# Side-chain swaps in a minibinder against an archaeal MarR regulator

## The starting design

The starting design was a 73-residue minibinder whose two helices lay against a MarR family transcriptional regulator from Archaea, or possibly one domain of it.

Target: MRISKEKKDKISEQILAYLYSINPKPAFTAHIAREIARDEEFVKKLLMKLKKKGLVTQIKKNPQGIDYSRRIRWKLSSQAYKIYKQNQ

Starting binder: NPPSPGELRRRLQRIANIKPIMAQILAPYMRRRMAAEEAAGGEATEEDLEDDADFVRLLLRILRRFTRNLLSQ

Computed backbone of the complex, before any changes:
Amino acid sequence: MRISKEKKDKISEQILAYLYSINPKPAFTAHIAREIARDEEFVKKLLMKLKKKGLVTQIKKNPQGIDYSRRIRWKLSSQAYKIYKQNQ
Amino acid sequence: NPPSPGELRRRLQRIANIKPIMAQILAPYMRRRMAAEEAAGGEATEEDLEDDADFVRLLLRILRRFTRNLLSQ
């Protein structure tokens, strides 16, 4: 991954803004990547870091060897949703 | 020069003090970071420091509108 820190932060915010716009509906990783026009694997890495930070929650399906992008859904954590709602 | 581990912790604490909702996000993160640091012998890894710095930048970017409003209170 060769993206600058500033661009990574911008894309992370784009992910959060998209998840806010569809809340409470979760979105698959591939769906998020398509909506913000970014590489799916890169978006997945950012989502994992956002989860570690408590900003998103991961909704998993059965781990039976299926395409990970189709089985992992994401939504804002309740705390992150409140931050974005306050900024409205 | 990159910020020291202590300075990154202070910046995260300042962000947590801005609003109660920020503290709700940051308290569990900082607890996990402290537990991981203790398990690793009391020293932060380079990855952990980078994650802390990334978090500071991201939170400030999210809050930029609130920064103007907070100064008016």

No assay was performed, so every structure and effect on binding described here is a model's prediction.

On the binder's first helix, I21, M22 and I25 gathered around target I83, while Y29 and R32 reached target K53 and K52. The second helix ran from acidic residues facing target lysines, through F55 and L58, to arginines facing target D9 and E13 and a phenylalanine against target N87. Each mutant was made from the best design so far, the incumbent, and compared with it. Swapped positions always belong to the binder.

## R57Q

R57, on the second helix, formed a salt bridge with target D9 and packed against D9 and K5, close to the like charges of K5 and K8. The R57Q mutant was predicted to bind far less tightly than the incumbent. It could not be placed reliably, suggesting that pairing with D9 outweighed the nearby repulsion.

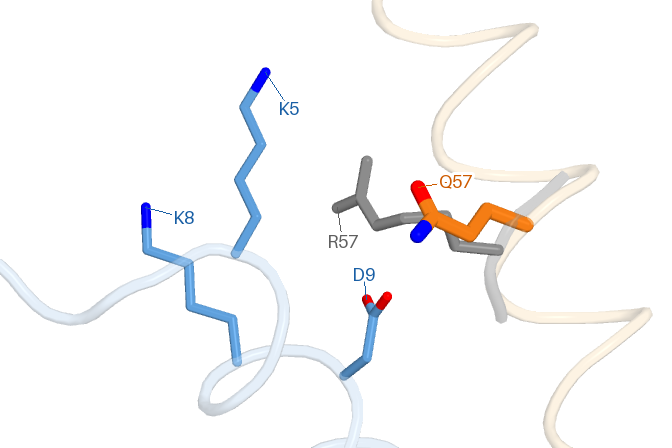
R57Q beside target K5, K8 and D9, with the old side chain gray, the new one orange and target residues blue. Throughout, dashed lines are the polar contacts of just the one model drawn; some don't hold up in repeat predictions, and the text doesn't count them.

## F66Q

F66, late in the second helix, rested on target N87. The binder bearing F66Q was expected to engage the target much more weakly. No dependable complex emerged; glutamine probably could not replace the ring's broad nonpolar surface.

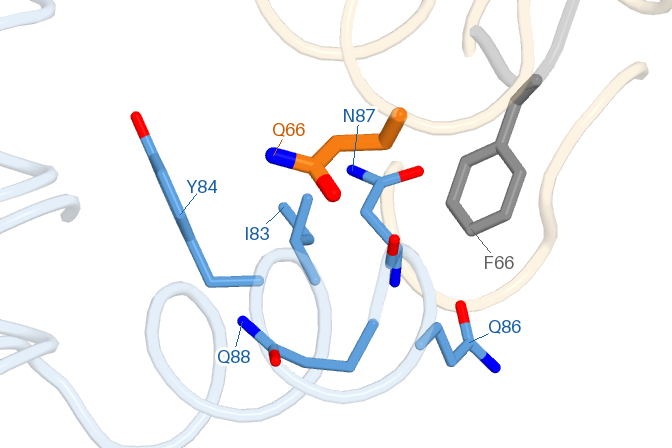
F66Q, overlaid on the earlier pose, near target I83, Y84 and N87.

## E50V and D54T

On the second helix, E50 had no lasting target contact, whereas D54 paired with target K8. With E50V and D54T, predicted association was strongly disfavored. The binding mode became uncertain. Both swaps removed negative charge and introduced β-branched residues, which suit helices poorly, but their effects could not be separated.

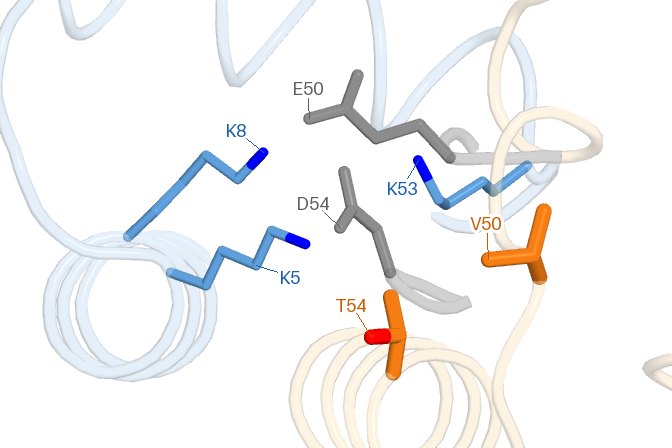
E50V and D54T, overlaid on the earlier pose, with target K5, K8 and K53.

## Q24M

Q24, on the first helix, only grazed target Q79. Modeling suggested that, upon Q24M, the binder lost much of its affinity. No trustworthy placement remained, a result that so marginal a contact did not explain.

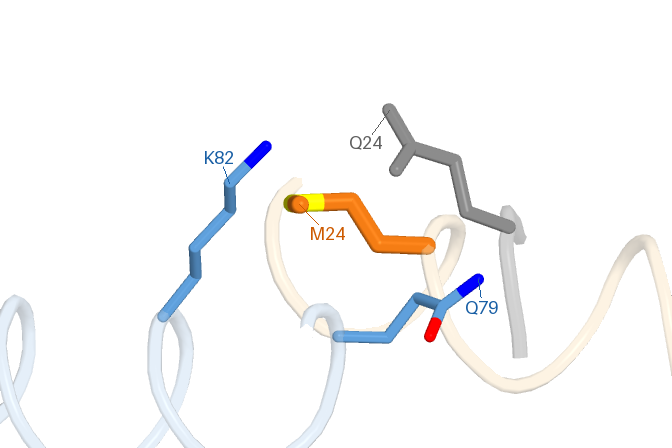
Q24M near target Q79 and K82.

## Q24T

Q24T put a shorter polar residue at the same position beside target Q79. This swap loosened the incumbent's predicted grip. Threonine still brushed Q79, but I21 lost its contact with that residue and D54 its bridge to target K8. Position 24 may have influenced how the helices sat.

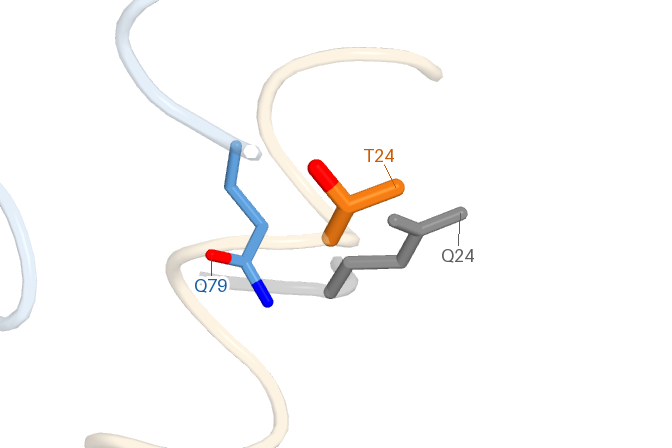
Q24T beside target Q79.

## I21F and R32E

On the first helix, I21 packed against target Q79, K82 and I83, and R32 hydrogen-bonded to the backbone of target K52. The I21F/R32E mutant was computed to bind far less tightly. Its position was unresolved. The ring may have crowded a snug site, or glutamate's inability to donate that hydrogen bond may have been responsible.

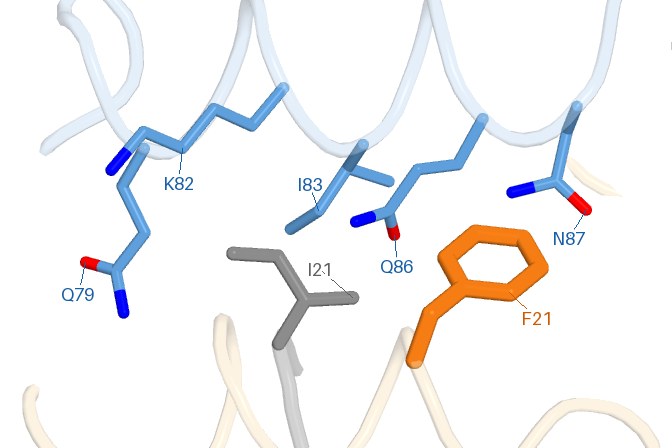
I21F among target Q79, K82, I83, Q86 and N87.

## N69H

N69, near the end of the second helix, made no persistent target contact. The binder bearing N69H engaged the target less tightly in the model. Histidine found no partner either, and the distant bridge from D54 to target K8 disappeared. Local contacts offered no explanation.

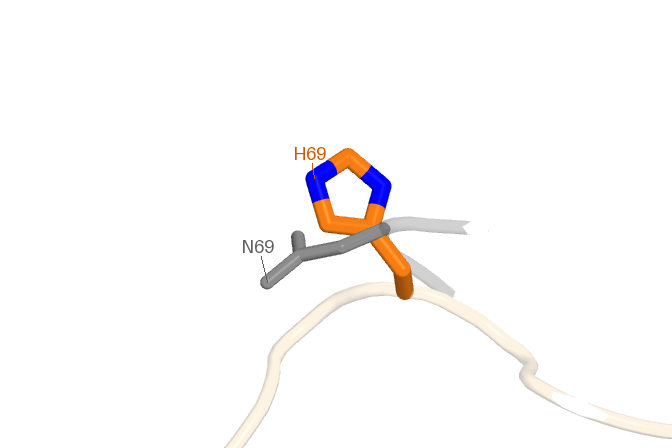
N69H, with no target residue close enough to draw.

## Q24E and L58R

Q24 skimmed target Q79, and L58, in the middle of the second helix, lay on target S12. For the binder carrying Q24E and L58R, computed association was heavily disfavored. No credible arrangement was found. Burying arginine could have been costly, but position 24 had already proved sensitive alone.

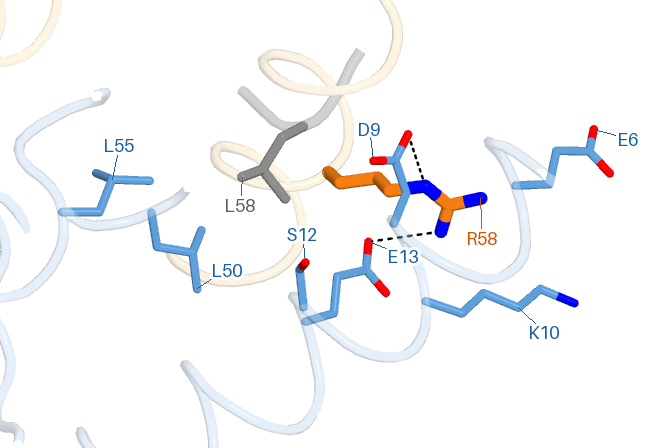
L58R near target D9, S12, E13, L50 and L55.

## I21L and F55L

I21 sat against target Q79, K82 and I83, while F55, on the second helix, touched target K53 and L55. Modeling indicated a large loss of affinity upon I21L and F55L. The mutant had no well-defined placement. Both swaps preserved hydrophobicity, so shape presumably mattered at one position or both.

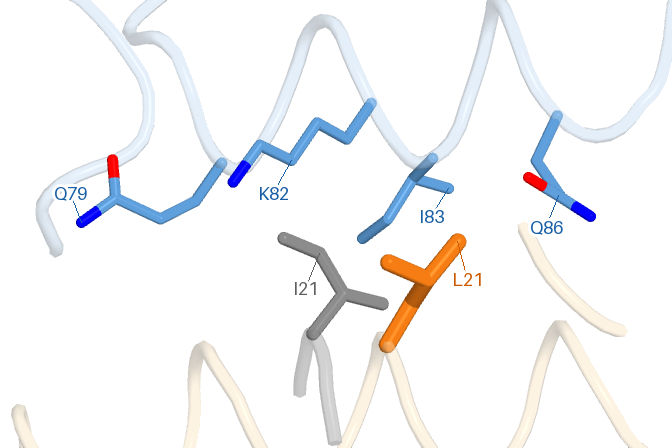
I21L beside target Q79, K82, I83 and Q86.

## P28D and A44P

Neither P28, within the first helix, nor A44, in the connecting loop, touched the target consistently. Grafting P28D and A44P onto the incumbent improved its predicted grip, and both were carried forward.

D28 only brushed target Q79, and P44 stayed clear. Elsewhere, binder R14 gained a hydrogen bond to the backbone of target Q88, and N17 packed against and hydrogen-bonded to target Q86. R57 stopped packing on target D9, and D54 lost its bridge to target K8, which was thus dispensable here. Removing a helical proline and stiffening the loop may have reseated the binder, although neither swap could be credited alone.

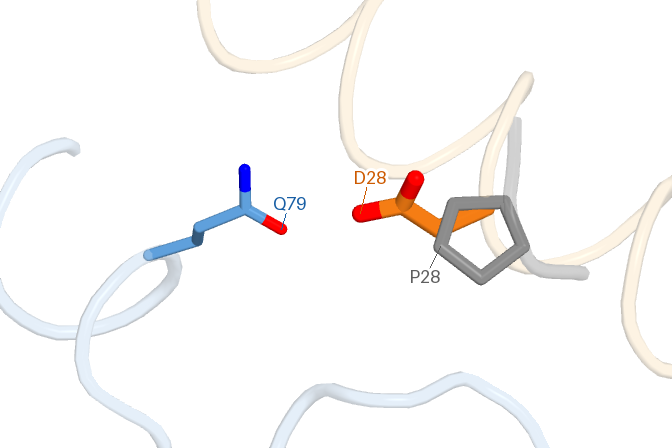
P28D beside target Q79.

## F55L

In the new incumbent, F55 packed only against target K53. The F55L mutant was predicted to bind more tightly and became the incumbent. Leucine kept that contact, while L58 lost its own with K53 and R14 its bond to target Q88. The contacts did not account for the gain, though a smaller side chain may have fitted better. The result cast suspicion on I21L in the earlier pair, albeit in a different background.

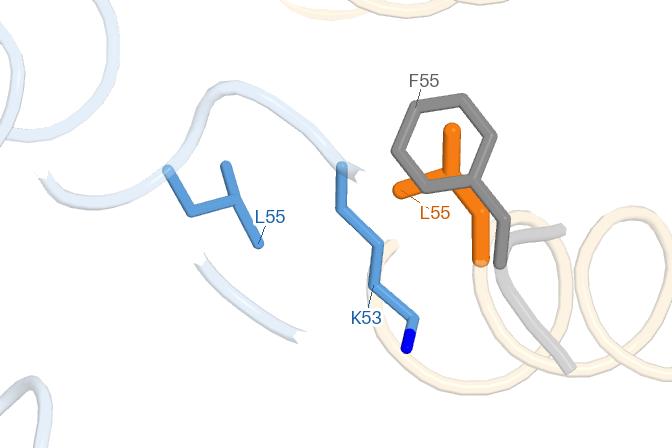
F55L beside the target's K53 and L55.

## R61H

R61, on the second helix, packed against target D9, K10 and E13 and formed a salt bridge with E13. The binder bearing R61H was expected to engage the target about as tightly as the incumbent, which was retained. Histidine preserved the packing without the bridge; L58 regained target K53 and I62 lost E13. Covering this surface apparently mattered more than charge.

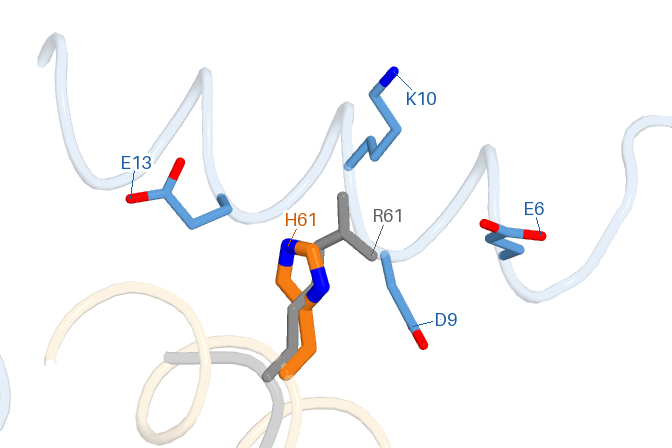
R61H near target E6, D9, K10 and E13.

## D48P

D48, early in the second helix, formed a salt bridge with target K52. With D48P, modeled association was sharply disfavored. The complex could not be defined with confidence. Proline both removed the charge and lacked a backbone NH, so it may also have distorted the helix.

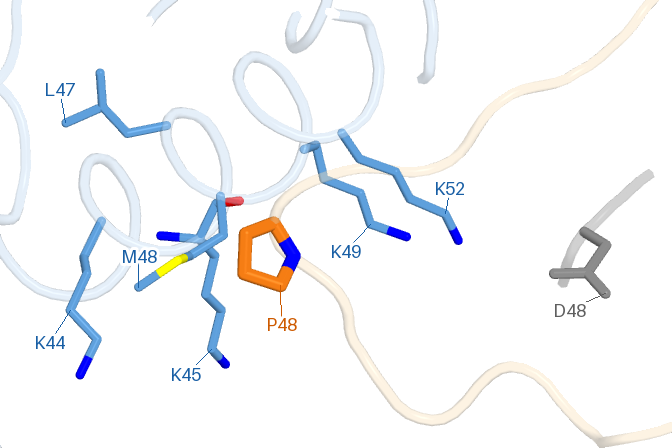
D48P, overlaid on the earlier pose, near target K45, K49 and K52.

## R65S

R65, on the second helix, lay against target E13 and paired with its charge. Modeling suggested that the binder retained its affinity upon R65S, and the swap was not kept. Serine hydrogen-bonded to E13, which plausibly sufficed while R61 remained nearby.

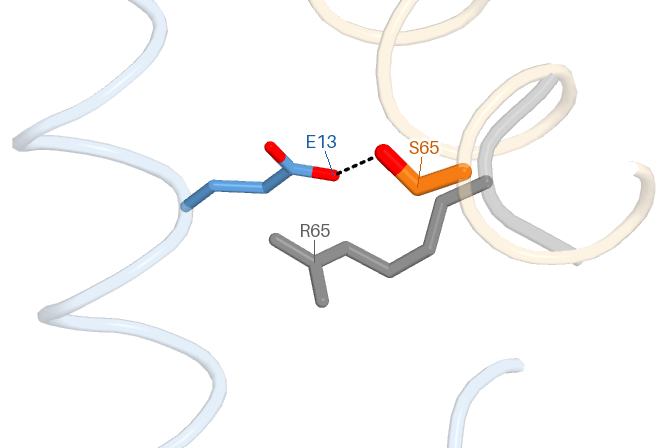
R65S beside target E13.

## P3F

P3, in the N-terminal loop, had no regular contact with the target. Introducing P3F strengthened the predicted grip, and this mutant became the incumbent. Phenylalanine also stayed off the target, but R14 recovered its bond to the backbone of target Q88, N69 gained one to target N87, and R61 left target K10. The benefit was presumably indirect, by a route the contacts did not reveal.

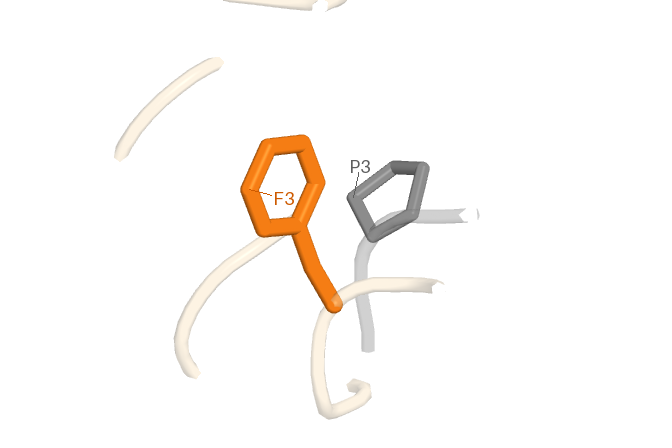
P3F, with no target residue within drawing range.

## Q24H and R61K

Q24 still lightly touched target Q79, while R61 packed on target D9 and E13 and bridged to E13. The Q24H/R61K mutant was predicted to bind much less tightly. It adopted no convincing orientation. Earlier results made position 24 the likelier cause, although lysine at 61 was never tested alone.

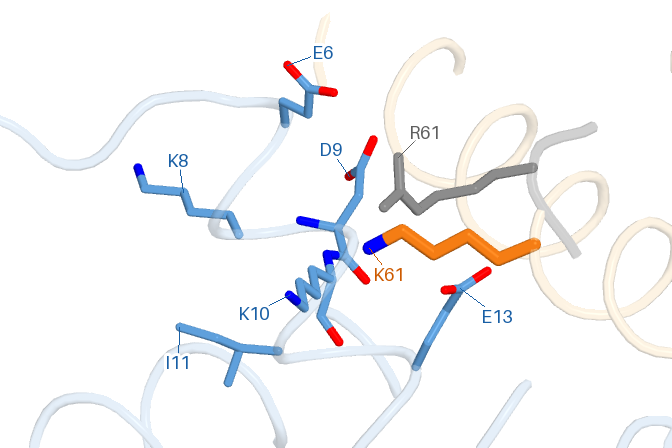
R61K, overlaid on the earlier pose, near target D9, K10 and E13.

## I62N

I62, on the second helix, packed against target E13. The binder bearing I62N engaged the target far more weakly in the model. Its placement was unreliable, probably because a small polar amide could not substitute for nonpolar packing.

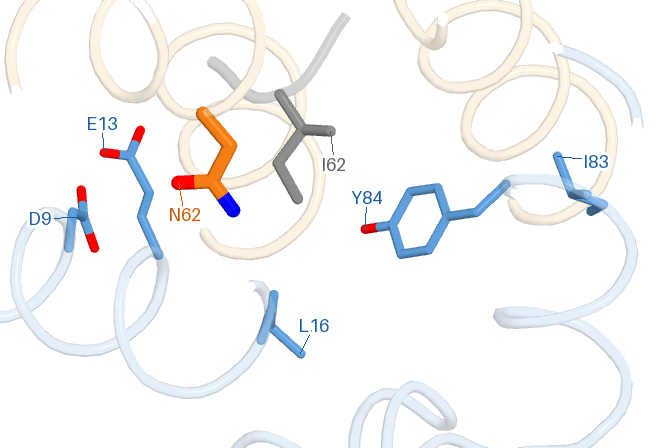
I62N near target E13, L16, I83 and Y84.

## R32Y and D48Q

R32 hydrogen-bonded to the backbone of target K52, a residue that D48 now scarcely reached. For the binder carrying R32Y and D48Q, predicted association was greatly disfavored. No firm binding mode emerged. Losing the backbone bond was a plausible cause, but neither swap was isolated.

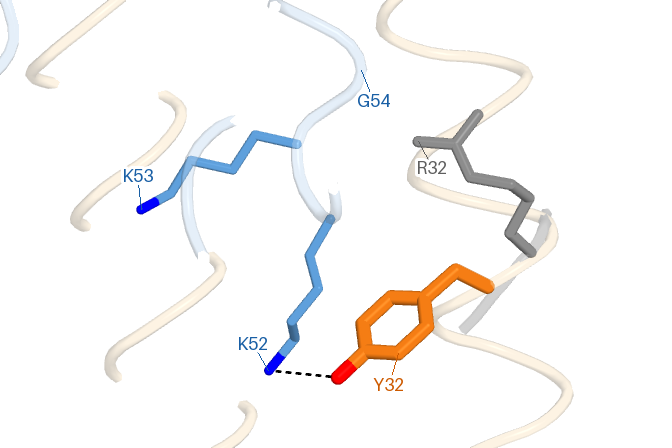
R32Y beside target K52, K53 and G54.

## R14K

R14, on the first helix, packed against target Q86 and hydrogen-bonded to the backbone of Q88. Modeled affinity was essentially unchanged upon R14K, and the incumbent stayed. Lysine reproduced both interactions, suggesting that either long, basic donor served.

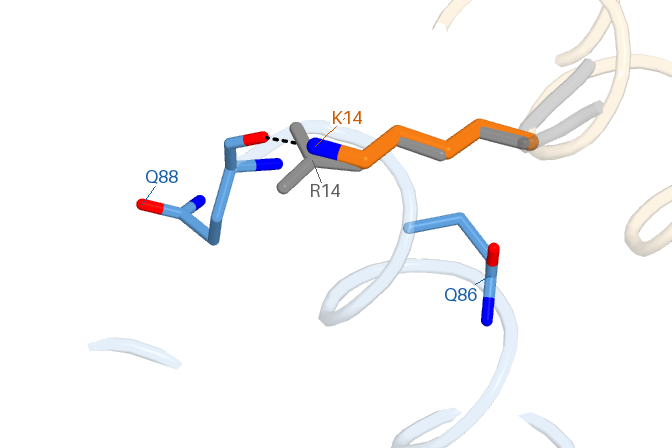
R14K beside target Q86 and Q88.

## The resulting design

The best design carried P3F, P28D, A44P and F55L. It was predicted to bind far better than the starting design, with a confidently modeled interface.

Final binder: NPFSPGELRRRLQRIANIKPIMAQILADYMRRRMAAEEAAGGEPTEEDLEDDADLVRLLLRILRRFTRNLLSQ

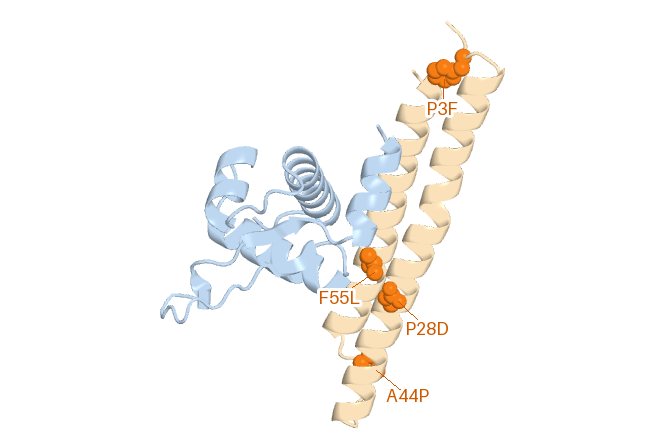
The final complex, with the target pale blue, the binder pale orange and side chains differing from the start as orange spheres.

## What the target wants from a binder

The predictions favored nonpolar packing around target I83, supplied by binder I18, I21, M22 and F66, with I25, L58 and I62 extending the contact. Leucine was preferred to phenylalanine at binder position 55, against target K53. Polar amides at 62 and 66 were strongly disfavored.

Around this core, the favored design set acidic E47 and D51 against the target's K49/K52 patch and R57 against target D9. Positions 61 and 65, facing target E13, individually accepted histidine and serine, respectively. Hydrogen bonds secured the edges: arginine or lysine at 14 to target Q88, N17 to Q86, N69 to N87 and R32 to the K52 backbone.

The predictions argued against neutralizing R57, placing proline at 48, or replacing Q24 or N69, despite their slight initial contact. I21, R32 and L58 also seemed best retained, although they were changed only in pairs. Finally, three of the four retained swaps had little or no target contact, suggesting that positions that shape the binder deserve as much attention as those that touch the target.